The target is a Bro-N domain-containing protein from Roseofilum, possibly a single domain of it.

Target sequence: MGTPEAPEWVAADIVAVLYPTYAKTSRAKVWANVRSEWKGMHKVHTHGTTQMIVTLFEPGLYHLITRSKSPLAIPFQKWVFEEVLPSIRKSGSYSGNCLWGRRTLSLLLIKLIKILY

Starting binder sequence: SRELIERGEALVNDPNLSDREFERYMRELIRNYPKIERKEDAVRLSMVFMKLGMKMVPSMPEAMARLTRRFMRAMDELQERLARQ

Modelled complex:
């Protein structure tokens, strides 16, 4: 959902995967504190009804991934905090090869989320 | 499989990993990725791919580009297979 340059994910679906202890009626609480500029709102027409759905832009997705205690999120968190951010601090950038590093990793993470979802 | 994942995790930390060993392992990883049954294993093996790729891309940029395209196709294949279940 969204575009390759600005992908969006349905917030309820992400929360169902990353926060499995929240019931369907409580999932909105999880994304409520995601910054409004990191969320989208879409009107969806299904079977004679119109529903408003909340989506996450890429920063909103990362926000929820980093807060999750799910085993599916922990390896990503550890990699970002233990390797990516320290590399940026030490070298002034996270890019041995900028195109492969940042863009490729974002695309791979997006595909991994689709596998998990 | 578990053996493939554990071997890959060890290679991430191997300071003496050769280009040949890297490519051989990555081809094996890509071949087996669509066969994964457990989502937790998909996360672990994907992290191995990403970490080894970051380690090796400075010396092998063209090989990494080819391997990455193949891995993305393998990820699509796994996603499609799991969606059918």
């Amino acid at each position: 959902m969204g575009t390759p340059e600005a992908p969006e994910w349905v917030a309820a679906d992400i929360v169902a995967v990353l926060y499995p202890t929240y019931a369907k009626t409580s999932r909105a609480k999880v994304w409520a504190n995601v910054r409004s500029e990191w969320k989208g709102m879409h009107k969806v027409h299904t079977h004679g009804t119109t529903q408003m759905i909340v989506t996450l832009f890429e920063p909103g997705l990362y926000h929820l991934i980093t807060r999750s205690k799910s085993p599916l999120a922990i390896p990503f968190q550890k990699w970002v905090f233990e390797e990516v951010l320290p590399s940026i601090r030490k070298s002034g950038s996270y890019s041995g090869n900028c195109l492969w590093g940042r863009r490729t990793l974002s695309l791979l993470l997006i595909k991994l989320i689709k596998i998990l979802y | 499989s578990r053996e493939l994942i554990e071997r890959g995790e060890a290679l991430v930390n191997d300071p003496n990993l050769s280009d040949r060993e890297f490519e051989r392992y990555m081809r094996e990883l890509i071949r087996n990725y669509p066969k994964i049954e457990r989502k937790e294993d998909a996360v672990r093996l994907s992290m191995v791919f990403m970490k080894l790729g970051m380690k090796m891309v400075p010396s092998m940029p063209e090989a990494m580009a080819r391997l990455t395209r193949r891995f993305m196709r393998a990820m699509d294949e796994l996603q499609e297979r799991l969606a059918r279940q």

Every structure and effect described here rests on a computed prediction of the interface, not on measurement.

## Round 1: Y33D and Q79R

The binder replacements Y33D and Q79R are predicted to impair binding severely. Tyr33 on helix 2 and Gln79 on helix 4 both lie against target Ile115, and Gln79 also meets target Lys114. Charges beside an isoleucine, one of them positive and near a lysine, plausibly fit badly, but the variant cannot be placed reliably. The starting sequence remains the working design.

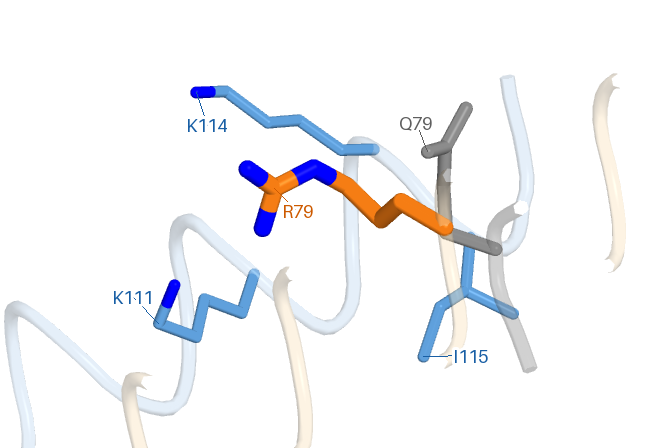
Q79R overlaid on the earlier pose, with the old side chain gray, the new one orange, and target Lys111, Lys114 and Ile115 blue. Dashes in these pictures mark polar contacts in a single prediction; the discussion ignores those that don't recur across predictions.

## Round 2: Y33S and M75A

Pairing Y33S with M75A gives a much poorer predicted binder, with no dependable docking. Met75 on helix 4 normally spans target Leu108, Lys111, Leu112 and Ile115. Alanine probably leaves that largely nonpolar surface uncovered, although the simultaneous loss of the binder's Tyr33 ring may matter too.

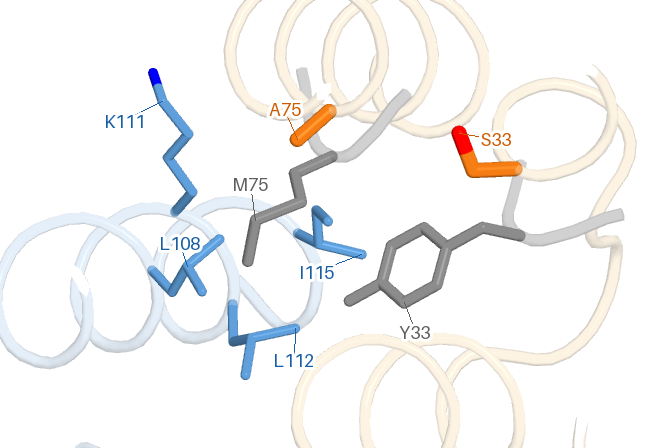
M75A and Y33S with target Leu108, Lys111, Leu112 and Ile115.

## Round 3: Y33N and V57Y

With Y33N and V57Y, predicted binding is again badly impaired. Asparagine puts a small polar group where the ring met target Ile115, while tyrosine may crowd target Trp100, which binder Val57 touches from helix 3. Without a trustworthy model of the complex, both explanations are guesses.

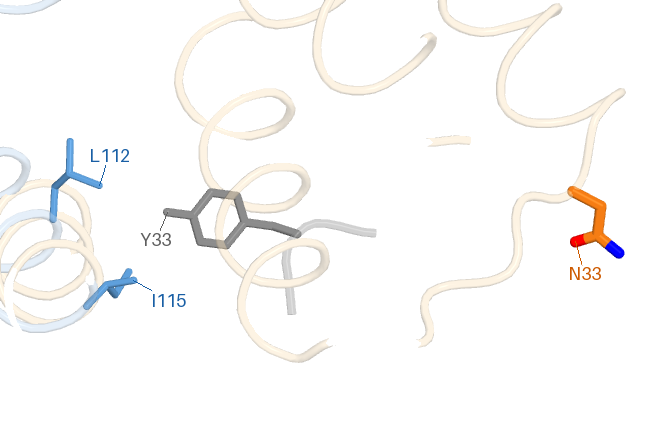
Y33N overlaid on the earlier pose, beside target Leu112 and Ile115.

## Round 4: P61H and L78V

The variant carrying P61H and L78V, both on helix 4, is a poorer predicted binder. Valine may fall short of target Ile115, which binder Leu78 reaches. Pro61 has no consistent partner on the target, so any effect there could be conformational. The variant's placement is uncertain.

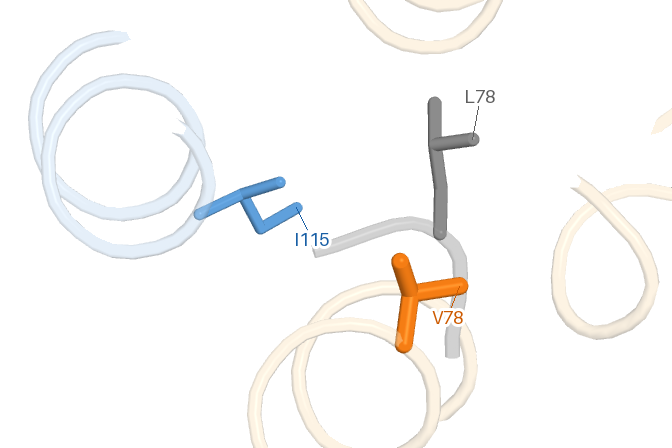
L78V beside target Ile115.

## Round 5: A42Q and F71I

Together, A42Q and F71I are predicted to impair binding greatly. Ala42 on helix 3 only grazes target Leu112 and Ile115, and Phe71 on helix 4 rests on target Leu108. No convincing complex emerges, but glutamine may be too large and polar for its spot, and isoleucine may not fill the ring's space.

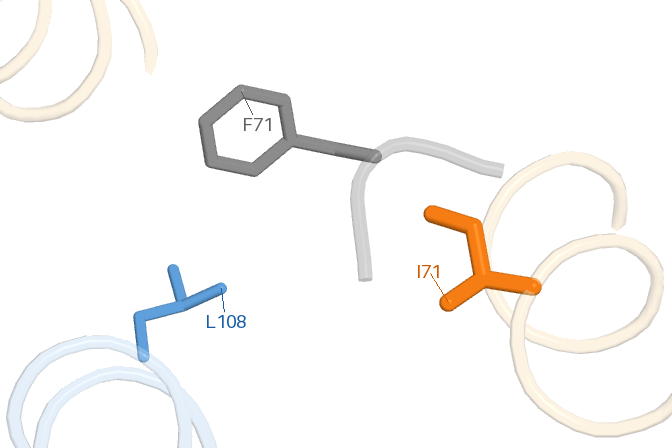
F71I overlaid on the earlier pose, next to target Leu108.

## Round 6: S46F, M50L and M54Q

Three helix 3 replacements, S46F, M50L and M54Q, leave predicted binding about unchanged and are not kept. Phe46 adds target Leu108 and Leu109 to serine's contact with Leu112. Leu50 keeps target Leu105 and trades Leu108 for Trp79 and Trp100, while Gln54 leaves Trp100 to hydrogen-bond with the backbone of target Tyr94.

Elsewhere, binder Phe49 shifts from target Leu108 to Trp100, and binder Tyr33 and Val57 lose their contacts. The gains and losses may simply cancel.

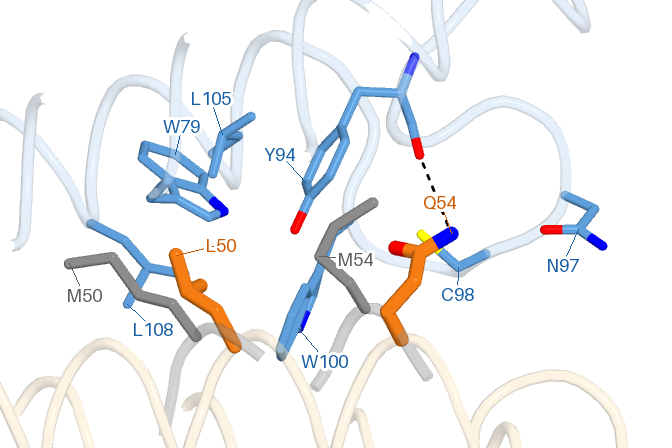
M50L and M54Q among target Trp79, Tyr94, Trp100, Leu105 and Leu108.

## Round 7: Y33R, M47A and M72I

Combining Y33R, M47A and M72I makes a far poorer predicted binder, with no settled position on the target. Three helices are affected at once: Tyr33 had touched target Ile115, Met47 target Pro75, and Met72 target Leu107, Leu108 and Lys111. Lost nonpolar packing is a reasonable explanation, though no single replacement can be blamed.

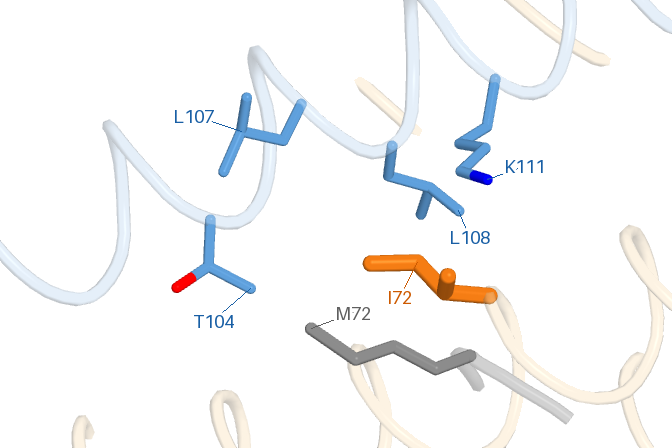
M72I with target Thr104, Leu107, Leu108 and Lys111.

## Round 8: E40I, S46M and Q79S

Combining E40I, S46M and Q79S is predicted to improve binding greatly, and all three enter the working design. On helix 3, Glu40 hardly reached target Leu72, whereas Ile40 sits against both Leu72 and Pro75. Met46 covers target Leu108 as well as Leu112. The shorter Ser79 keeps target Ile115 and releases Lys114.

Binder Val43 also gains target Leu112, and binder Phe49 and Met50 gain Trp100, while binder Tyr33 loses Ile115. Matching nonpolar side chains to a nonpolar surface probably helps, but the three contributions cannot be separated.

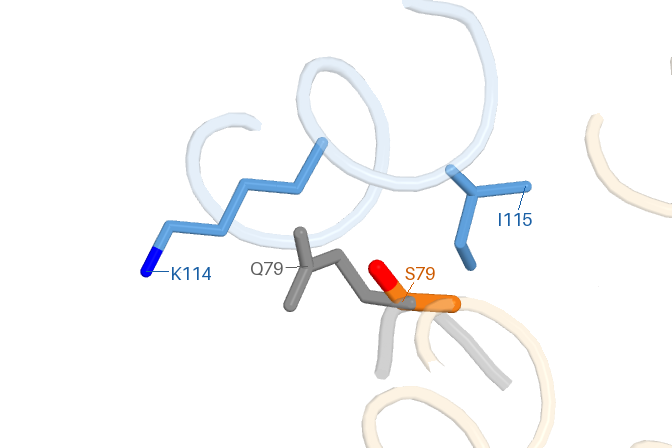
Q79S beside target Lys114 and Ile115.

## Round 9: K51I and M72N

K51I with M72N yields a much poorer predicted binder. In the working design, Lys51 on helix 3 lies along target Trp79 and forms a salt bridge with Glu83, which isoleucine cannot do. Asparagine is a short, polar substitute for binder Met72 against target Leu107, Leu108 and Lys111. Either loss could explain why no reliable complex is found.

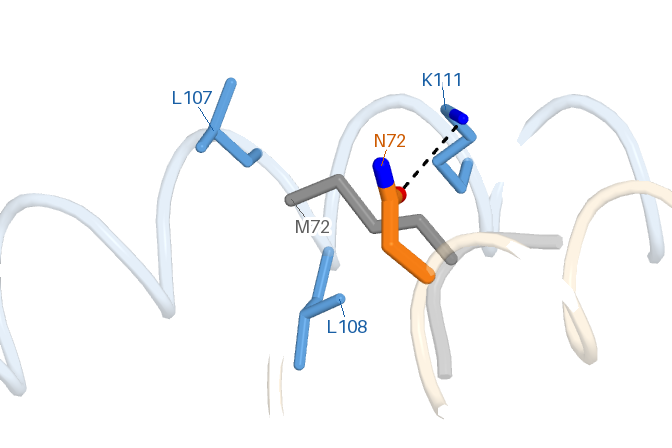
M72N with target Leu107, Leu108 and Lys111.

## Round 10: K39R and S79G

Predicted binding is essentially the same with K39R and S79G, so the working design stands. Arg39 on helix 3 does what lysine did, lying against target Leu116 and hydrogen-bonding to its backbone. Gly79 only brushes target Ile115, and binder Asp76 stops packing against target Lys111, which suggests that these two contacts contribute little here.

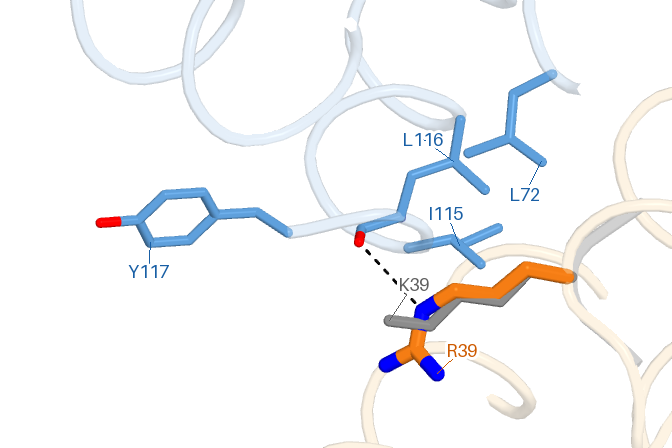
K39R near target Leu72, Ile115, Leu116 and Tyr117.

## Round 11: M50L and M75Q

M50L and M75Q produce a better predicted binder, and both are carried forward. Leu50 retains target Trp100 and exchanges Gly101 and Leu105 for Trp79. Gln75 gives up target Leu112 but stays against Lys111 and Ile115, and it hydrogen-bonds to the backbone of Leu108. Leucine may fit well beside the two tryptophans, while glutamine offers roughly methionine's reach with an amide that finds a partner.

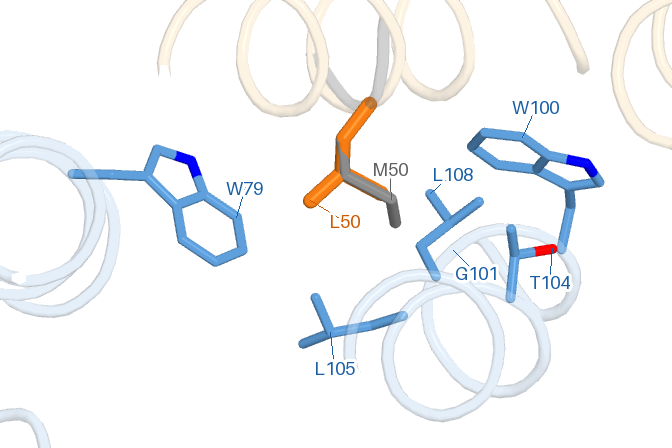
M50L among target Trp79, Trp100, Gly101 and Leu105.

## Round 12: F49I and S79Q

Introducing F49I and S79Q is predicted to impair binding sharply. Phe49 on helix 3 bridges target Trp100 and Leu108, a span that the smaller, branched isoleucine may not manage. Gln79 restores the starting residue beside target Ile115. The variant has no dependable placement, so its new contacts are unknown.

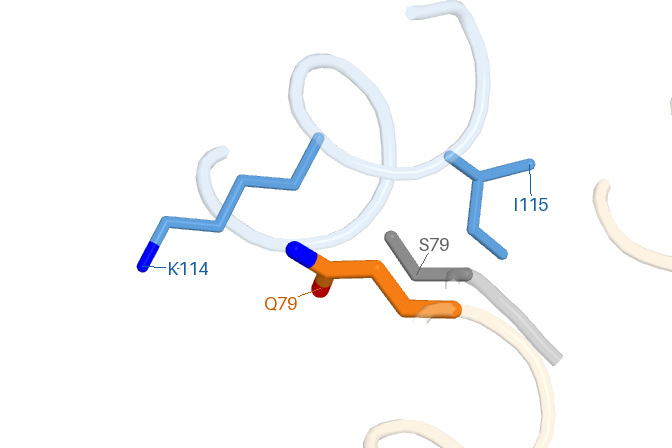
S79Q beside target Lys114 and Ile115.

## Round 13: I40T and M47Y

The variant with I40T and M47Y is a far poorer predicted binder. Thr40 keeps target Leu72 but loses Pro75. Tyr47 touches target Pro75 and Phe76 in addition to methionine's partner, Trp79. Binder Leu50 gains target Thr104 and Leu105, while binder Phe49 loses Trp100. The added contacts do not explain the decline; perhaps the rigid ring disturbs how helix 3 sits, or threonine covers its nonpolar patch too poorly.

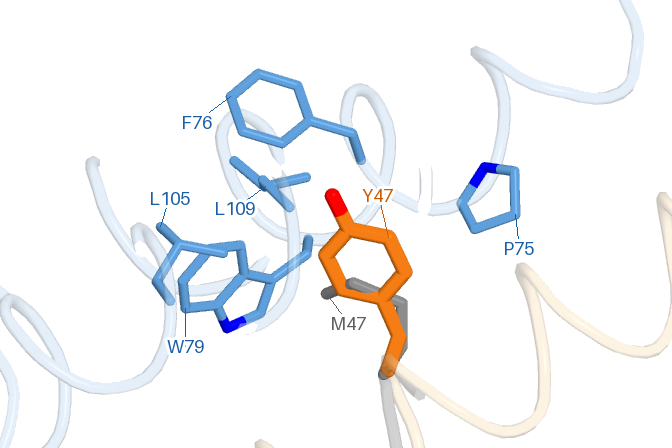
M47Y with target Pro75, Phe76, Trp79 and Leu105.

## Round 14: I40E, Q75M and S79Q

I40E, Q75M and S79Q restore three starting residues and are predicted to impair binding. Glu40 meets target Pro71 and Leu72 but loses Pro75, setting a charge on a nonpolar patch. Met75 regains target Leu112 at the cost of the backbone hydrogen bond, Gln79 regains target Lys114, and binder Asp76 loses its packing against Lys111. The decline is milder than in round 12, which shares S79Q, hinting that F49I contributed there.

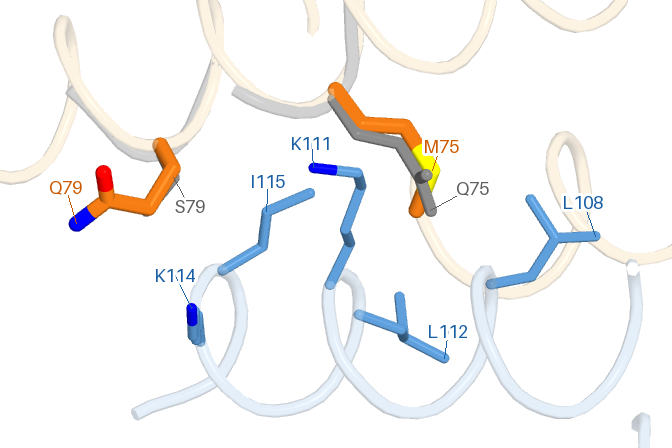
Q75M and S79Q with target Leu108, Lys111, Leu112, Lys114 and Ile115.

## Round 15: R44E and E62G

With R44E and E62G, the result is a better predicted binder, which becomes the working design. Glu44 on helix 3 settles against target Pro75, which arginine only skimmed. Position 62 on helix 4 makes no lasting target contact as either residue. So small a change in contacts explains little, and altered charge or helix geometry may be involved.

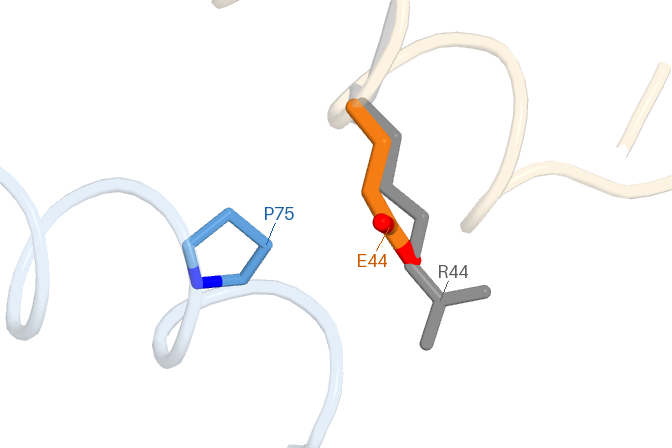
R44E beside target Pro75.

## Round 16: I40S, M54R and D76E

I40S, M54R and D76E together are predicted to impair binding heavily, leaving no credible docking. Binder Met54 nestles among target Trp79, Tyr94, Ser95, Cys98, Trp100 and Gly101, with a backbone hydrogen bond to Ser95. Burying arginine's charge there would probably be costly. Ser40 also offers less surface to target Leu72 and Pro75, and the longer Glu76 may alter the salt bridge from helix 4 to target Lys111.

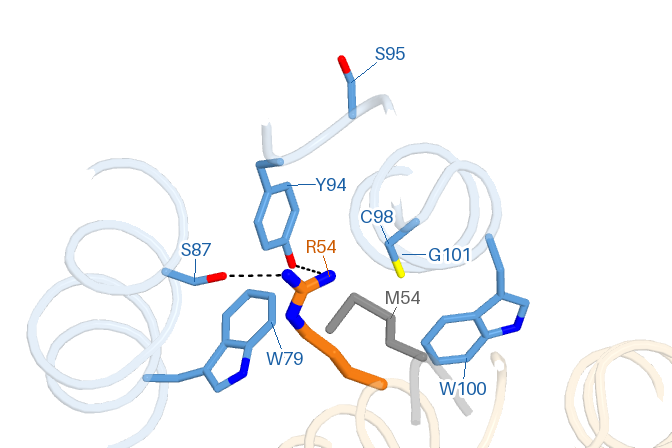
M54R among target Trp79, Tyr94, Ser95, Cys98 and Trp100.

## Round 17: A42L, L50Y and D76S

A42L, L50Y and D76S make a much poorer predicted binder. Leu42 now rests on target Ile115, which binder Ser79 loses. Tyr50 keeps leucine's partners and adds target Gly101, Thr104 and Leu108, with a hydrogen bond to the Gly101 backbone. Ser76, however, scarcely reaches target Lys111, and the salt bridge is gone. That loss, or crowding by the larger side chains, may outweigh the new contacts.

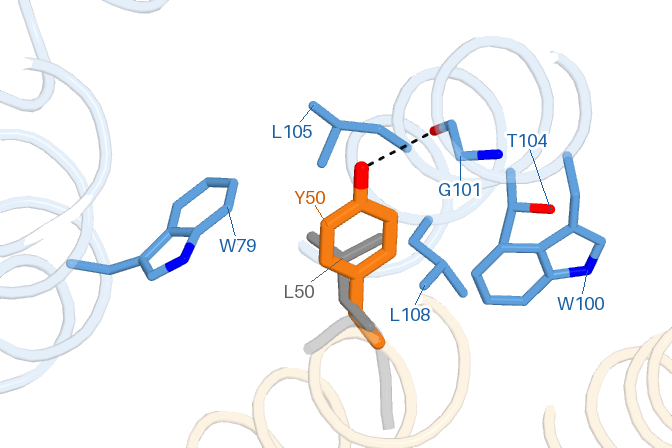
L50Y among target Trp79, Trp100, Gly101, Thr104, Leu105 and Leu108.

## Round 18: E44S and M47W

Predicted binding is strongly impaired by E44S with M47W. Ser44 largely lets go of target Pro75, while Trp47 spreads beyond target Trp79 to Pro75, Phe76 and Leu105. Binder Leu50 loses target Trp79, and binder Tyr33, which touches Ile115 again in the working design, loses that contact. As in round 13, a large ring at position 47 may displace useful packing nearby.

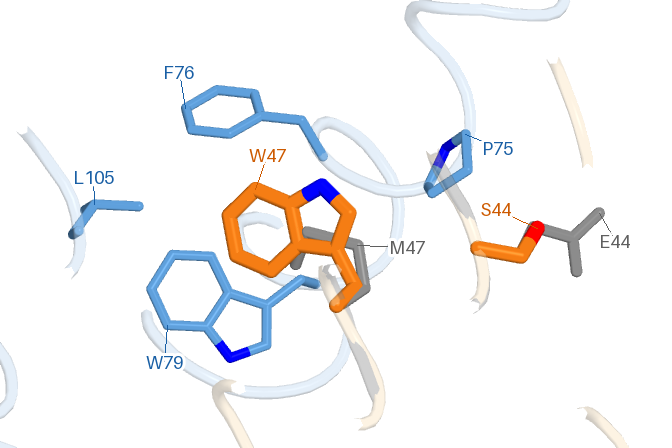
M47W and E44S with target Pro75, Phe76, Trp79 and Leu105.

## Round 19: E23D and M47K

The pair E23D and M47K gives a far poorer predicted binder that cannot be positioned with confidence. Glu23 on helix 2 has no regular contact with the target, whereas Met47 lies on target Trp79. A charge on that nonpolar patch seems the likelier cause, though an effect of Asp23 on the binder's own helix cannot be excluded.

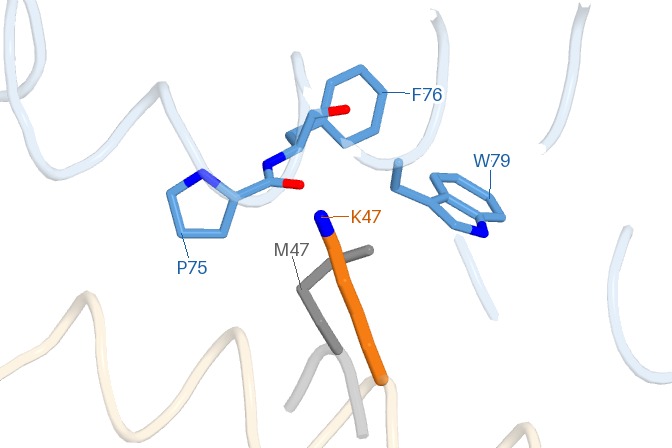
M47K overlaid on the earlier pose, near target Pro75, Phe76 and Trp79.

## The resulting design

The best design is the one from round 15. It carries E40I, R44E, S46M, M50L, E62G, M75Q and Q79S, has a confidently modelled interface, and is a far better predicted binder than the starting sequence.

Final binder sequence: SRELIERGEALVNDPNLSDREFERYMRELIRNYPKIERKIDAVELMMVFLKLGMKMVPSMPGAMARLTRRFMRAQDELSERLARQ

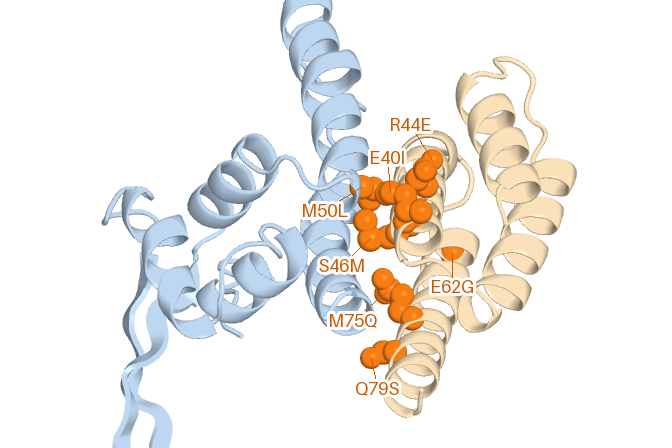
The whole final complex, with the target pale blue, the binder pale orange, and side chains that differ from the start as orange spheres.

## What this target wants

The predictions favor a broad nonpolar face on binder helices 3 and 4, although every round changes several residues, so preferences at single positions are inferences. On helix 3, Ile40 covers target Leu72 and Pro75, Val43 and Met46 meet target Leu112, and Phe49 bridges target Trp100 and Leu108. Binder Met47, Leu50 and Met54 supply aliphatic side chains around target Trp79 and Trp100. On helix 4, Phe71 and Met72 add hydrophobic bulk around target Leu108.

The favored polar contacts have specific partners: binder Lys51 with target Glu83, binder Asp76 with target Lys111, and binder Thr68 with target Trp100. Binder Gln75 bonds to the target backbone at Leu108, and either lysine or arginine at binder position 39 does so at Leu116. A small residue suffices at binder position 79.

The predictions disfavor variants that put polar residues at binder position 40, positive charges at 47 or 54, or large rings at 47 or 50, as well as those that shorten Phe49, Phe71 or Met72. Every variant lacking binder Tyr33 also fares badly, although its target contact comes and goes, so it may support the fold. Side chains that fit the existing packing appear to serve predicted binding better than bulkier ones that merely touch more of the target.